Student: The target is a ribonuclease P protein component from a Planctomycetota bacterium: MPRYPFRPDQRVRQPAEYEAVFARKHSAGDGVLLIFVDLRTTGPSRLGTSVGKRLGNSVIRHRWKRLLREAFRLAQHELPLALDIVVVPRATVIPTLTQISQSLRKLINKAHRKARAARPADPPPPAGGQTPPPP

The starting minibinder is: MSEIELAKFMAMFLFGQAEDEKSKKKKKEMLSLAYELRKLIKKKASDKELMKQIEKVIDWFVKN

Modelled complex:
Amino acid sequence: MPRYPFRPDQRVRQPAEYEAVFARKHSAGDGVLLIFVDLRTTGPSRLGTSVGKRLGNSVIRHRWKRLLREAFRLAQHELPLALDIVVVPRATVIPTLTQISQSLRKLINKAHRKARAARPADPPPPAGGQTPPPP
Amino acid sequence: MSEIELAKFMAMFLFGQAEDEKSKKKKKEMLSLAYELRKLIKKKASDKELMKQIEKVIDWFVKN
Repeated sequence: MPRYPFRPDQRVRQPAEYEAVFARKHSAGDGVLLIFVDLRTTGPSRLGTSVGKRLGNSVIRHRWKRLLREAFRLAQHELPLALDIVVVPRATVIPTLTQISQSLRKLINKAHRKARAARPADPPPPAGGQTPPPP
Repeated sequence: MSEIELAKFMAMFLFGQAEDEKSKKKKKEMLSLAYELRKLIKKKASDKELMKQIEKVIDWFVKN
């Protein structure tokens, strides 16, 4: 089974980075998650999360963070463009990994379509070899 | 990201969306939600008050 690491450079960290995502006005939501996205031209897709006291105690918040990171890690091979994604969970009961993954993939596609409608498609990559990351 | 940071960014998002909104009803809804977030942030409202307003805003985004 291929391994998809979640690396430190795949996190939205600084307040200014979060602010940039929210300034782009692209969102999508369902009964599980609300997400905000920004299209990037370079680098890997990145995940930021808003897992705070409204979701529960520290045990529940750690579980939410782990599930969101896992869902993102598993989905990243399906993401054709570099995205900054901020996830705001809304469920009052922690969903299964399957439910989170289904929601995340659906919402990323929806928000991506909205963002692309506002911007032209990225240019093709330059000529030259790219080595895919090892599985 | 903290709840206070989320509230600040959601208010920013709502104010920005309202500027471009054609529906008078939706514009008023977005501004009302954003002003309430800003009010709670400025008065350093309790976590409970802030979380309640954050949830209202999330519900609005999902519906709209």

How does it sit?

Tutor: Its first and third helices form the interface. Binder Met1, Leu6, Phe9, Met12 and Phe13 surround the target's Phe22, while binder Ile58 and Phe61 cover target Leu34. Acidic binder residues pair with the target's Lys25, Lys53, Arg54 and Arg90. All structures and binding effects here are computed, not measured, and may be mistaken.

Student: Taking the best design so far as our reference, would the Phe61Trp mutant bind less well?

Tutor: Yes, it is predicted to. Tryptophan keeps target Leu34 and hydrogen-bonds to Ser27, but loses Phe36, and binder Glu3 loses its salt bridge to target Arg54. The larger ring may fit awkwardly.

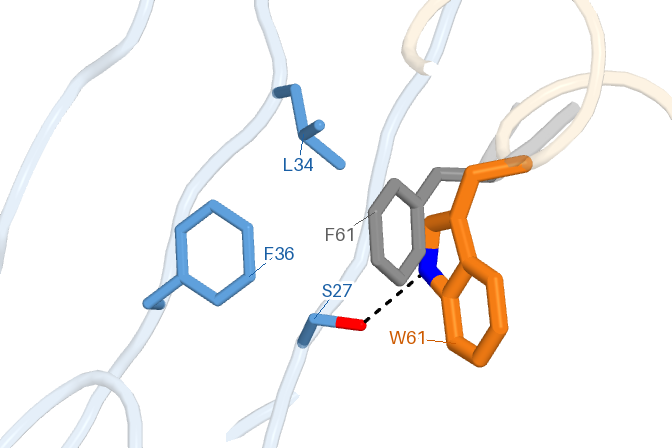
Phe61Trp beside target Ser27, Leu34 and Phe36, with the old side chain gray, the new one orange and target residues blue. These views use one predicted model apiece and draw its polar contacts as dashes; the text goes by what most predictions agree on, which may be fewer bonds.

Student: Does Leu6Tyr make a better binder?

Tutor: No, a far worse one in the prediction, with no reliable placement. Leucine nestles among target Phe22, Ser50 and Val88, a space probably too tight for tyrosine.

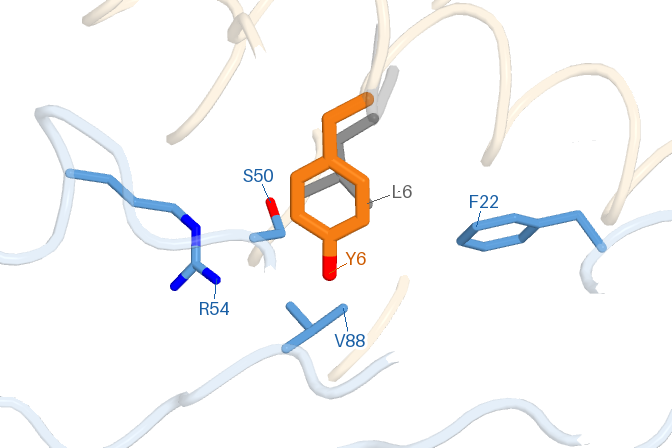
Leu6Tyr, laid onto the reference's pose, near target Phe22, Ser50 and Val88.

Student: What would you expect Phe9Asn to do to binding?

Tutor: Probably strengthen it, so this mutant becomes the reference. Asparagine keeps target Glu19 and Phe22 but gives up Pro15 and Tyr18. The contacts don't explain the gain, though a polar group may suit the glutamate nearby.

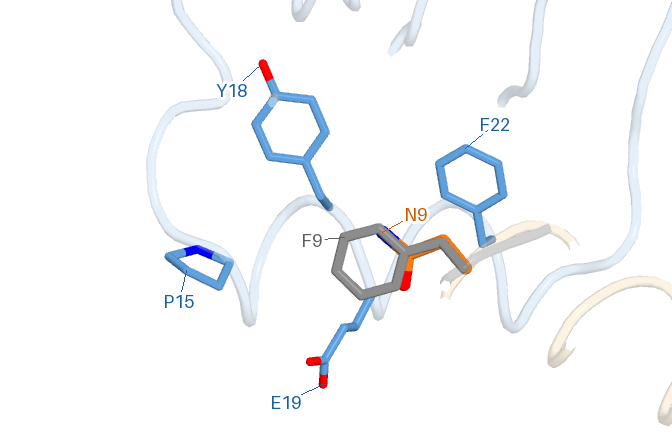
Phe9Asn with target Pro15, Tyr18, Glu19 and Phe22.

Student: How does the mutant with Phe13Met, Asp20Tyr and Glu55Gln compare?

Tutor: It probably underperforms the reference by a wide margin. Methionine misses the target's His26 and Ser27, which phenylalanine reaches, and the other edits remove salt bridges to its Lys25 and Arg54. Any of these could contribute.

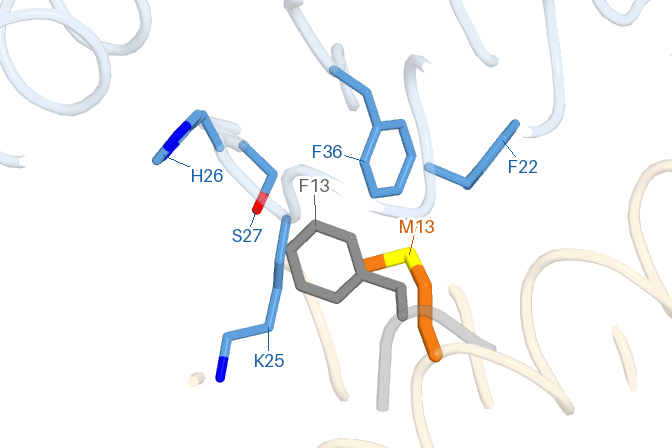
Phe13Met with target Phe22, Lys25, His26, Ser27 and Phe36.

Student: Would Val62Ile bind less well than the reference?

Tutor: Yes, far less well by prediction, and its position becomes uncertain. Valine rests against target Gly29, Asp30 and Arg90. Why one extra carbon costs so much is unclear.

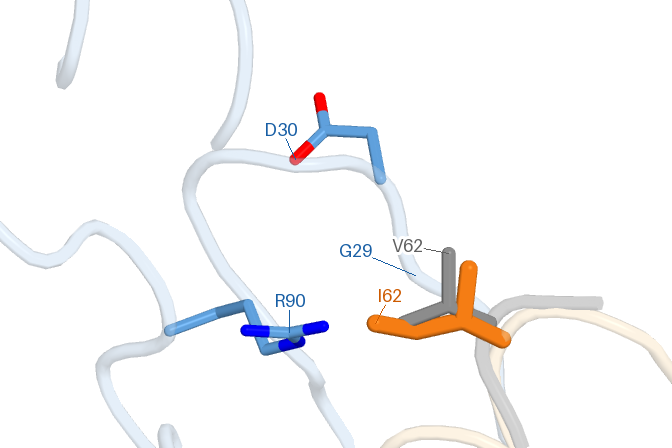
Val62Ile with target Gly29, Asp30 and Arg90.

Student: Do Gln17Val and Ile58Arg improve the binder?

Tutor: No, the predicted result is much worse, without a dependable pose. Glutamine only grazes target Lys25 in the reference, whereas isoleucine lies against Leu34, Val88 and Arg90. A positive charge there is the likelier problem, though the edits aren't separated.

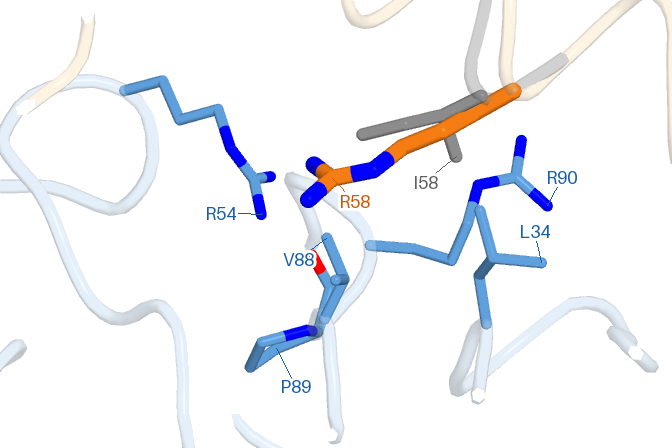
Ile58Arg, laid onto the reference's pose, near target Leu34, Val88 and Arg90.

Student: What should I expect from Glu55Arg with Val62Tyr?

Tutor: Probably much weaker binding, again with no settled arrangement. Arginine replaces the partner of target Arg54 with a like charge, and tyrosine may crowd its Gly29 and Asp30.

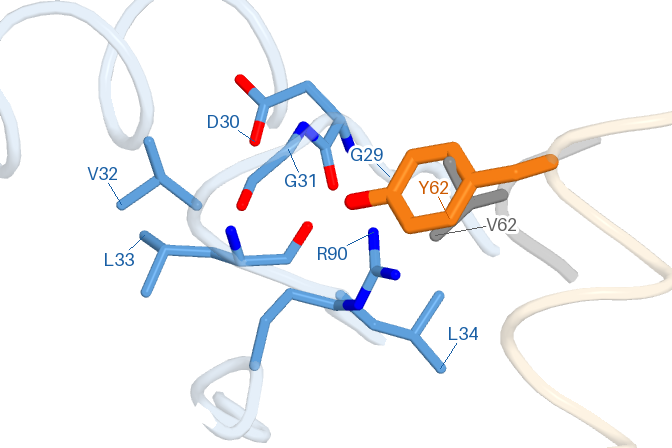
Val62Tyr, laid onto the reference's pose, near target Gly29, Asp30 and Arg90.

Student: How do you rate Glu3Gln?

Tutor: It probably matches the reference. Glutamine loses the salt bridge to target Arg54 but keeps hydrogen bonds to the backbone of Lys53 and Arg54, so those may matter more than charge.

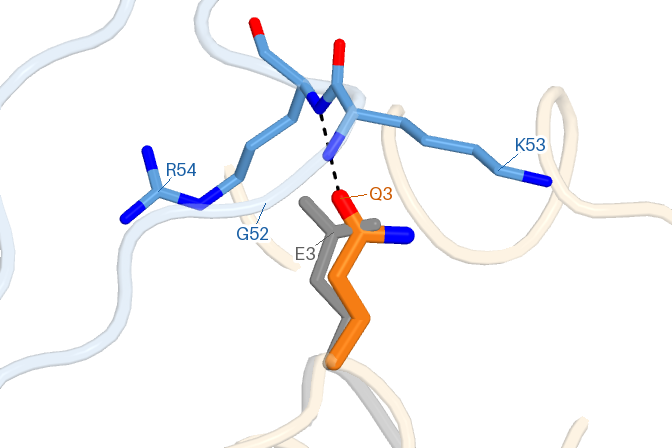
Glu3Gln with target Gly52, Lys53 and Arg54.

Student: Would a mutant with Glu5Met and Phe61Ile bind less well?

Tutor: No, it is expected to bind better, and becomes the reference. Methionine settles against target Pro15, which glutamate only brushes. Isoleucine gives up target Phe36 but keeps Leu34, which binder Val62 now reaches too. Either edit could be responsible.

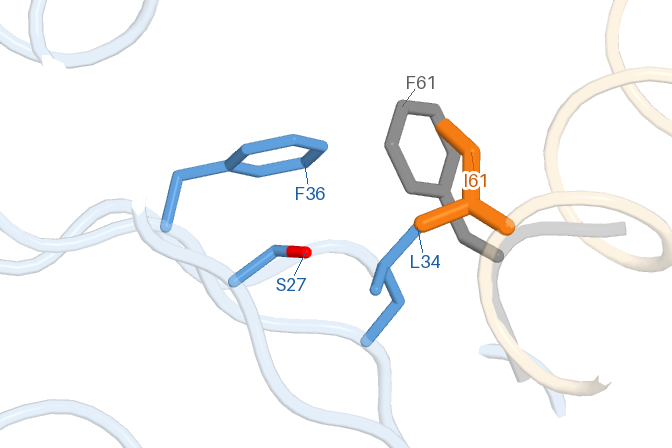
Phe61Ile with target Ser27, Leu34 and Phe36.

Student: Do Glu3Asp, Gln17Lys and Met51Phe make a better binder?

Tutor: Yes, the prediction says so, and all three carry forward. Aspartate keeps the backbone hydrogen bonds without the salt bridge. Lysine still touches target Lys25 but loses a hydrogen bond. Phenylalanine takes methionine's place along target Lys53 and Arg54, perhaps covering their long side chains better, but no edit can claim the gain alone.

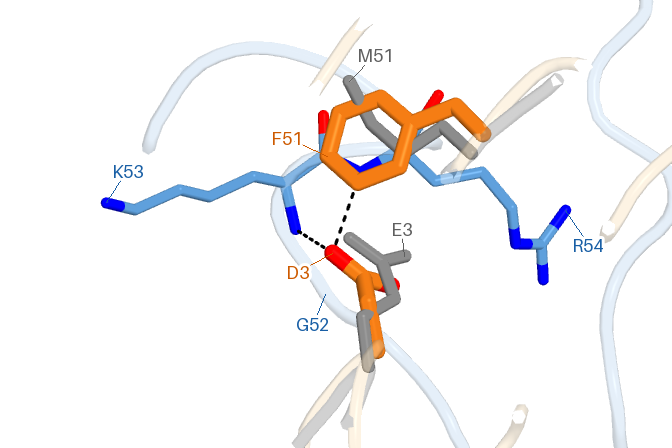
Glu3Asp and Met51Phe with target Gly52, Lys53 and Arg54.

Student: What would Met5Glu, Asn9Phe and Phe13Gln do to binding?

Tutor: Probably weaken it. Two edits restore starting residues, including the phenylalanine that earlier fared worse than asparagine. Glutamine hydrogen-bonds to the backbone of target Phe22, but loses the ring's contacts with that residue and Ser27.

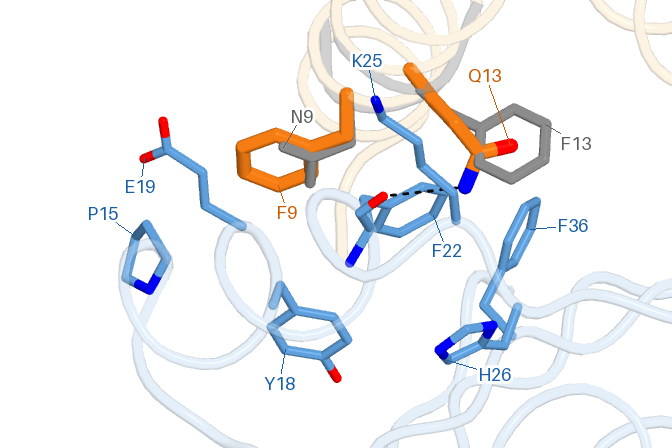
Phe13Gln and Asn9Phe with target Tyr18, Glu19, Phe22, Lys25 and Phe36.

Student: How does Lys17Gln with Glu55Asp compare?

Tutor: It likely ties with the reference, which stays. Glutamine regains the hydrogen bond to target Lys25's backbone, and the shorter acid still pairs with Arg54.

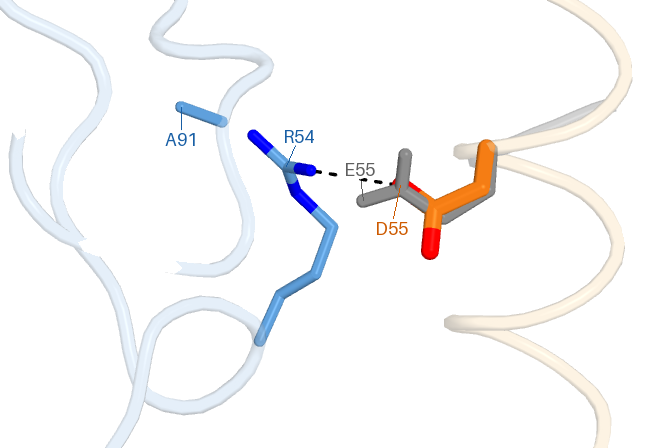
Glu55Asp with target Arg54 and Ala91.

Student: Would Glu55Val with Ile58Asp bind less well?

Tutor: No, about as well, as modelled. Valine drops the salt bridge to target Arg54, and aspartate trades Leu34 and Val88 for one with Arg90. Binder Asp3 now pairs with target Arg54, so gains may offset losses.

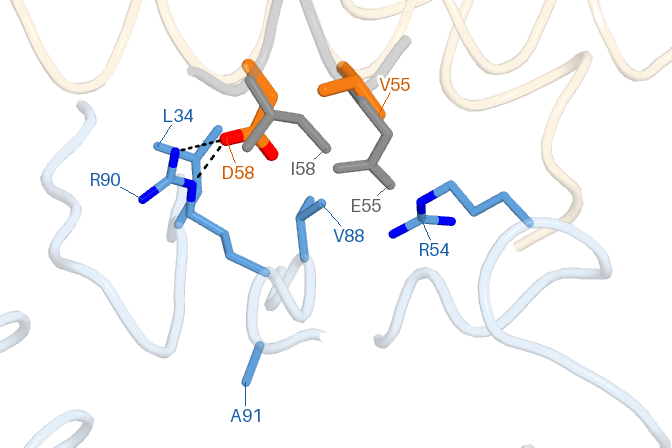
Ile58Asp and Glu55Val with target Leu34, Arg54, Val88 and Arg90.

Student: Do Phe51Asp and Val62Trp improve the binder?

Tutor: No, it is predicted to be worse. Aspartate loses target Lys53 and forms no salt bridge. Tryptophan hydrogen-bonds to target Gly29's backbone but leaves Leu34. It keeps a pose, so size alone can't explain the earlier Val62Ile result.

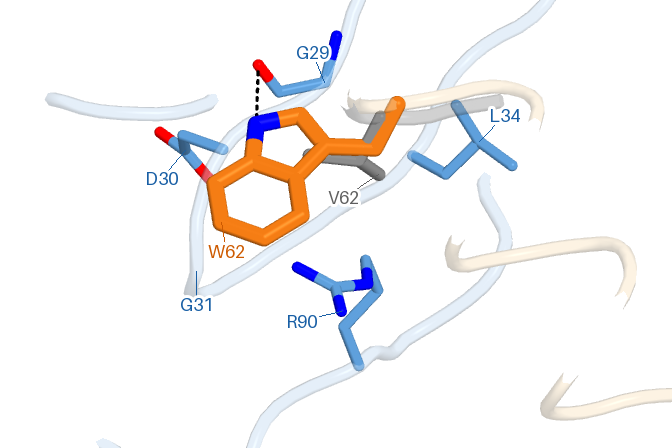
Val62Trp with target Gly29, Asp30, Leu34 and Arg90.

Student: What do you expect of Asp3Leu, Phe13Leu and Asp47Pro?

Tutor: Probably a large loss of binding. Binder Leu3 cannot make aspartate's hydrogen bonds to the target backbone, and Leu13 falls short of target Ser27. Proline removes only a glancing contact with target Lys53, but might disturb the binder's third helix.

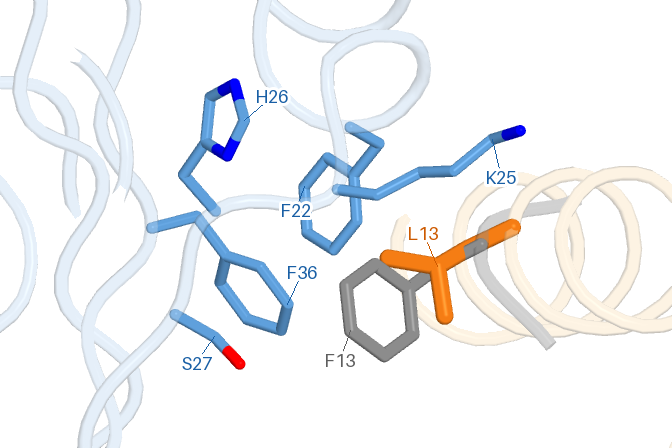
Phe13Leu with target Phe22, Lys25, Ser27 and Phe36.

Student: How do you rate Phe51Tyr with Ile58Val?

Tutor: This mutant probably equals the reference, so it isn't kept. Tyrosine preserves a ring against target Lys53 and Arg54, while valine loses Val88 but holds Leu34 and Arg90.

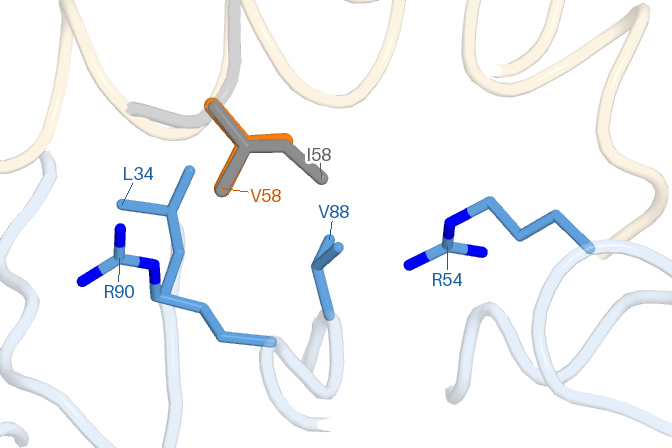
Ile58Val with target Leu34, Val88 and Arg90.

Student: Would Met1Phe with Ile54Tyr bind less well?

Tutor: Yes, much less well in the prediction. Methionine touches target Tyr18, Phe22 and Ser50, with a backbone hydrogen bond to Thr49; phenylalanine retains only Tyr18. Tyrosine, like isoleucine, meets target Arg54, but binder Asp3 loses its hold there. Either ring might push the partners apart.

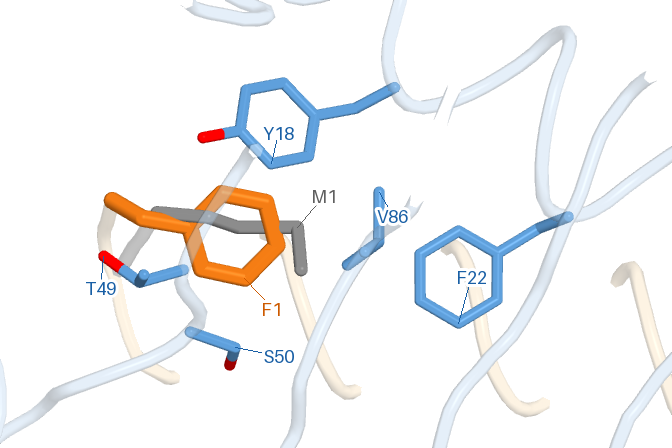
Met1Phe with target Tyr18, Phe22, Thr49 and Ser50.

Student: Do Leu6Asp, Phe13Leu and Phe51Ile make a better binder?

Tutor: No, the computed outcome is far worse. Aspartate hydrogen-bonds to target Ser50 but abandons Phe22 and Val88, and a charge probably suits that oily patch poorly. Leucine again misses target Ser27, while isoleucine keeps Lys53 and Arg54.

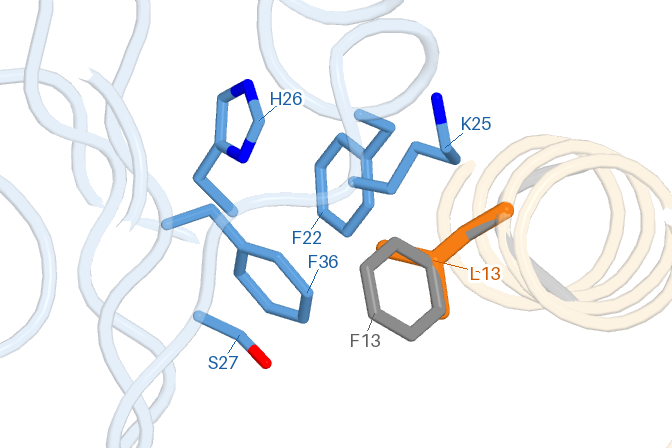
Phe13Leu with target Phe22, Lys25, Ser27 and Phe36.

Student: What would Phe13Tyr and Lys28Ser do to binding?

Tutor: Probably nothing. Tyrosine loses target Phe22 but keeps Lys25 and Phe36 and hydrogen-bonds to Ser27. Binder position 28 makes no lasting target contact with either residue.

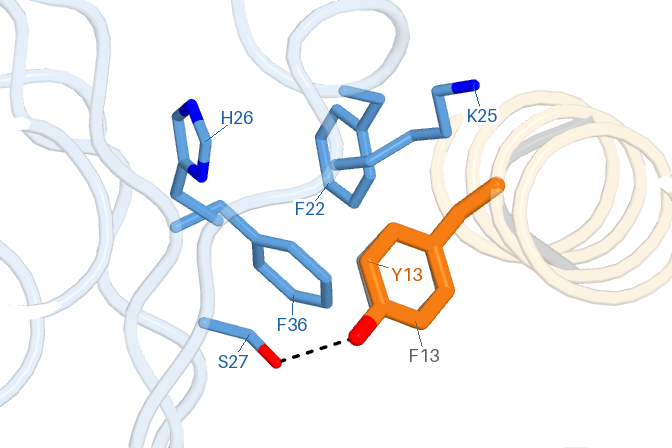
Phe13Tyr with target Phe22, Lys25, Ser27 and Phe36.

Student: Which design is best overall?

Tutor: The one carrying Glu3Asp, Glu5Met, Phe9Asn, Gln17Lys, Met51Phe and Phe61Ile. It is predicted to bind far better than the start, with a confidently modelled interface: MSDIMLAKNMAMFLFGKAEDEKSKKKKKEMLSLAYELRKLIKKKASDKELFKQIEKVIDWIVKN

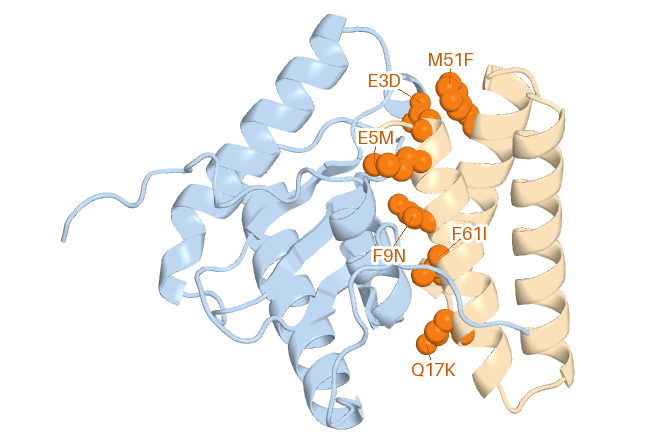
The final complex, with the target pale blue, the binder pale orange and side chains that differ from the start as orange spheres.

Student: So what does this target want from a binder?

Tutor: Around the target's Phe22, the predictions favor binder Met1 and Leu6, both nonpolar without rings, and asparagine over phenylalanine at 9. They favor an aromatic at 13 reaching target Ser27 and Phe36, and a polar residue at 3 that bonds to the backbone of target Lys53 and Arg54, although the evidence for 1, 3 and 13 comes largely from combined edits.

On the third helix, they favor a ring at 51, isoleucine at 61 and valine at 62. Binder positions 55 and 58 are more forgiving, accepting acids or small nonpolar residues. The final design keeps Asp20, Glu55 and Asp59 opposite the target's positive charges, though not every salt bridge seems essential.

The predictions argue against tyrosine at 6, tryptophan at 61 and isoleucine at 62, and less directly against aspartate at 6, rings at 54 or 62, and arginine at 55 or 58, facing the target's own arginines.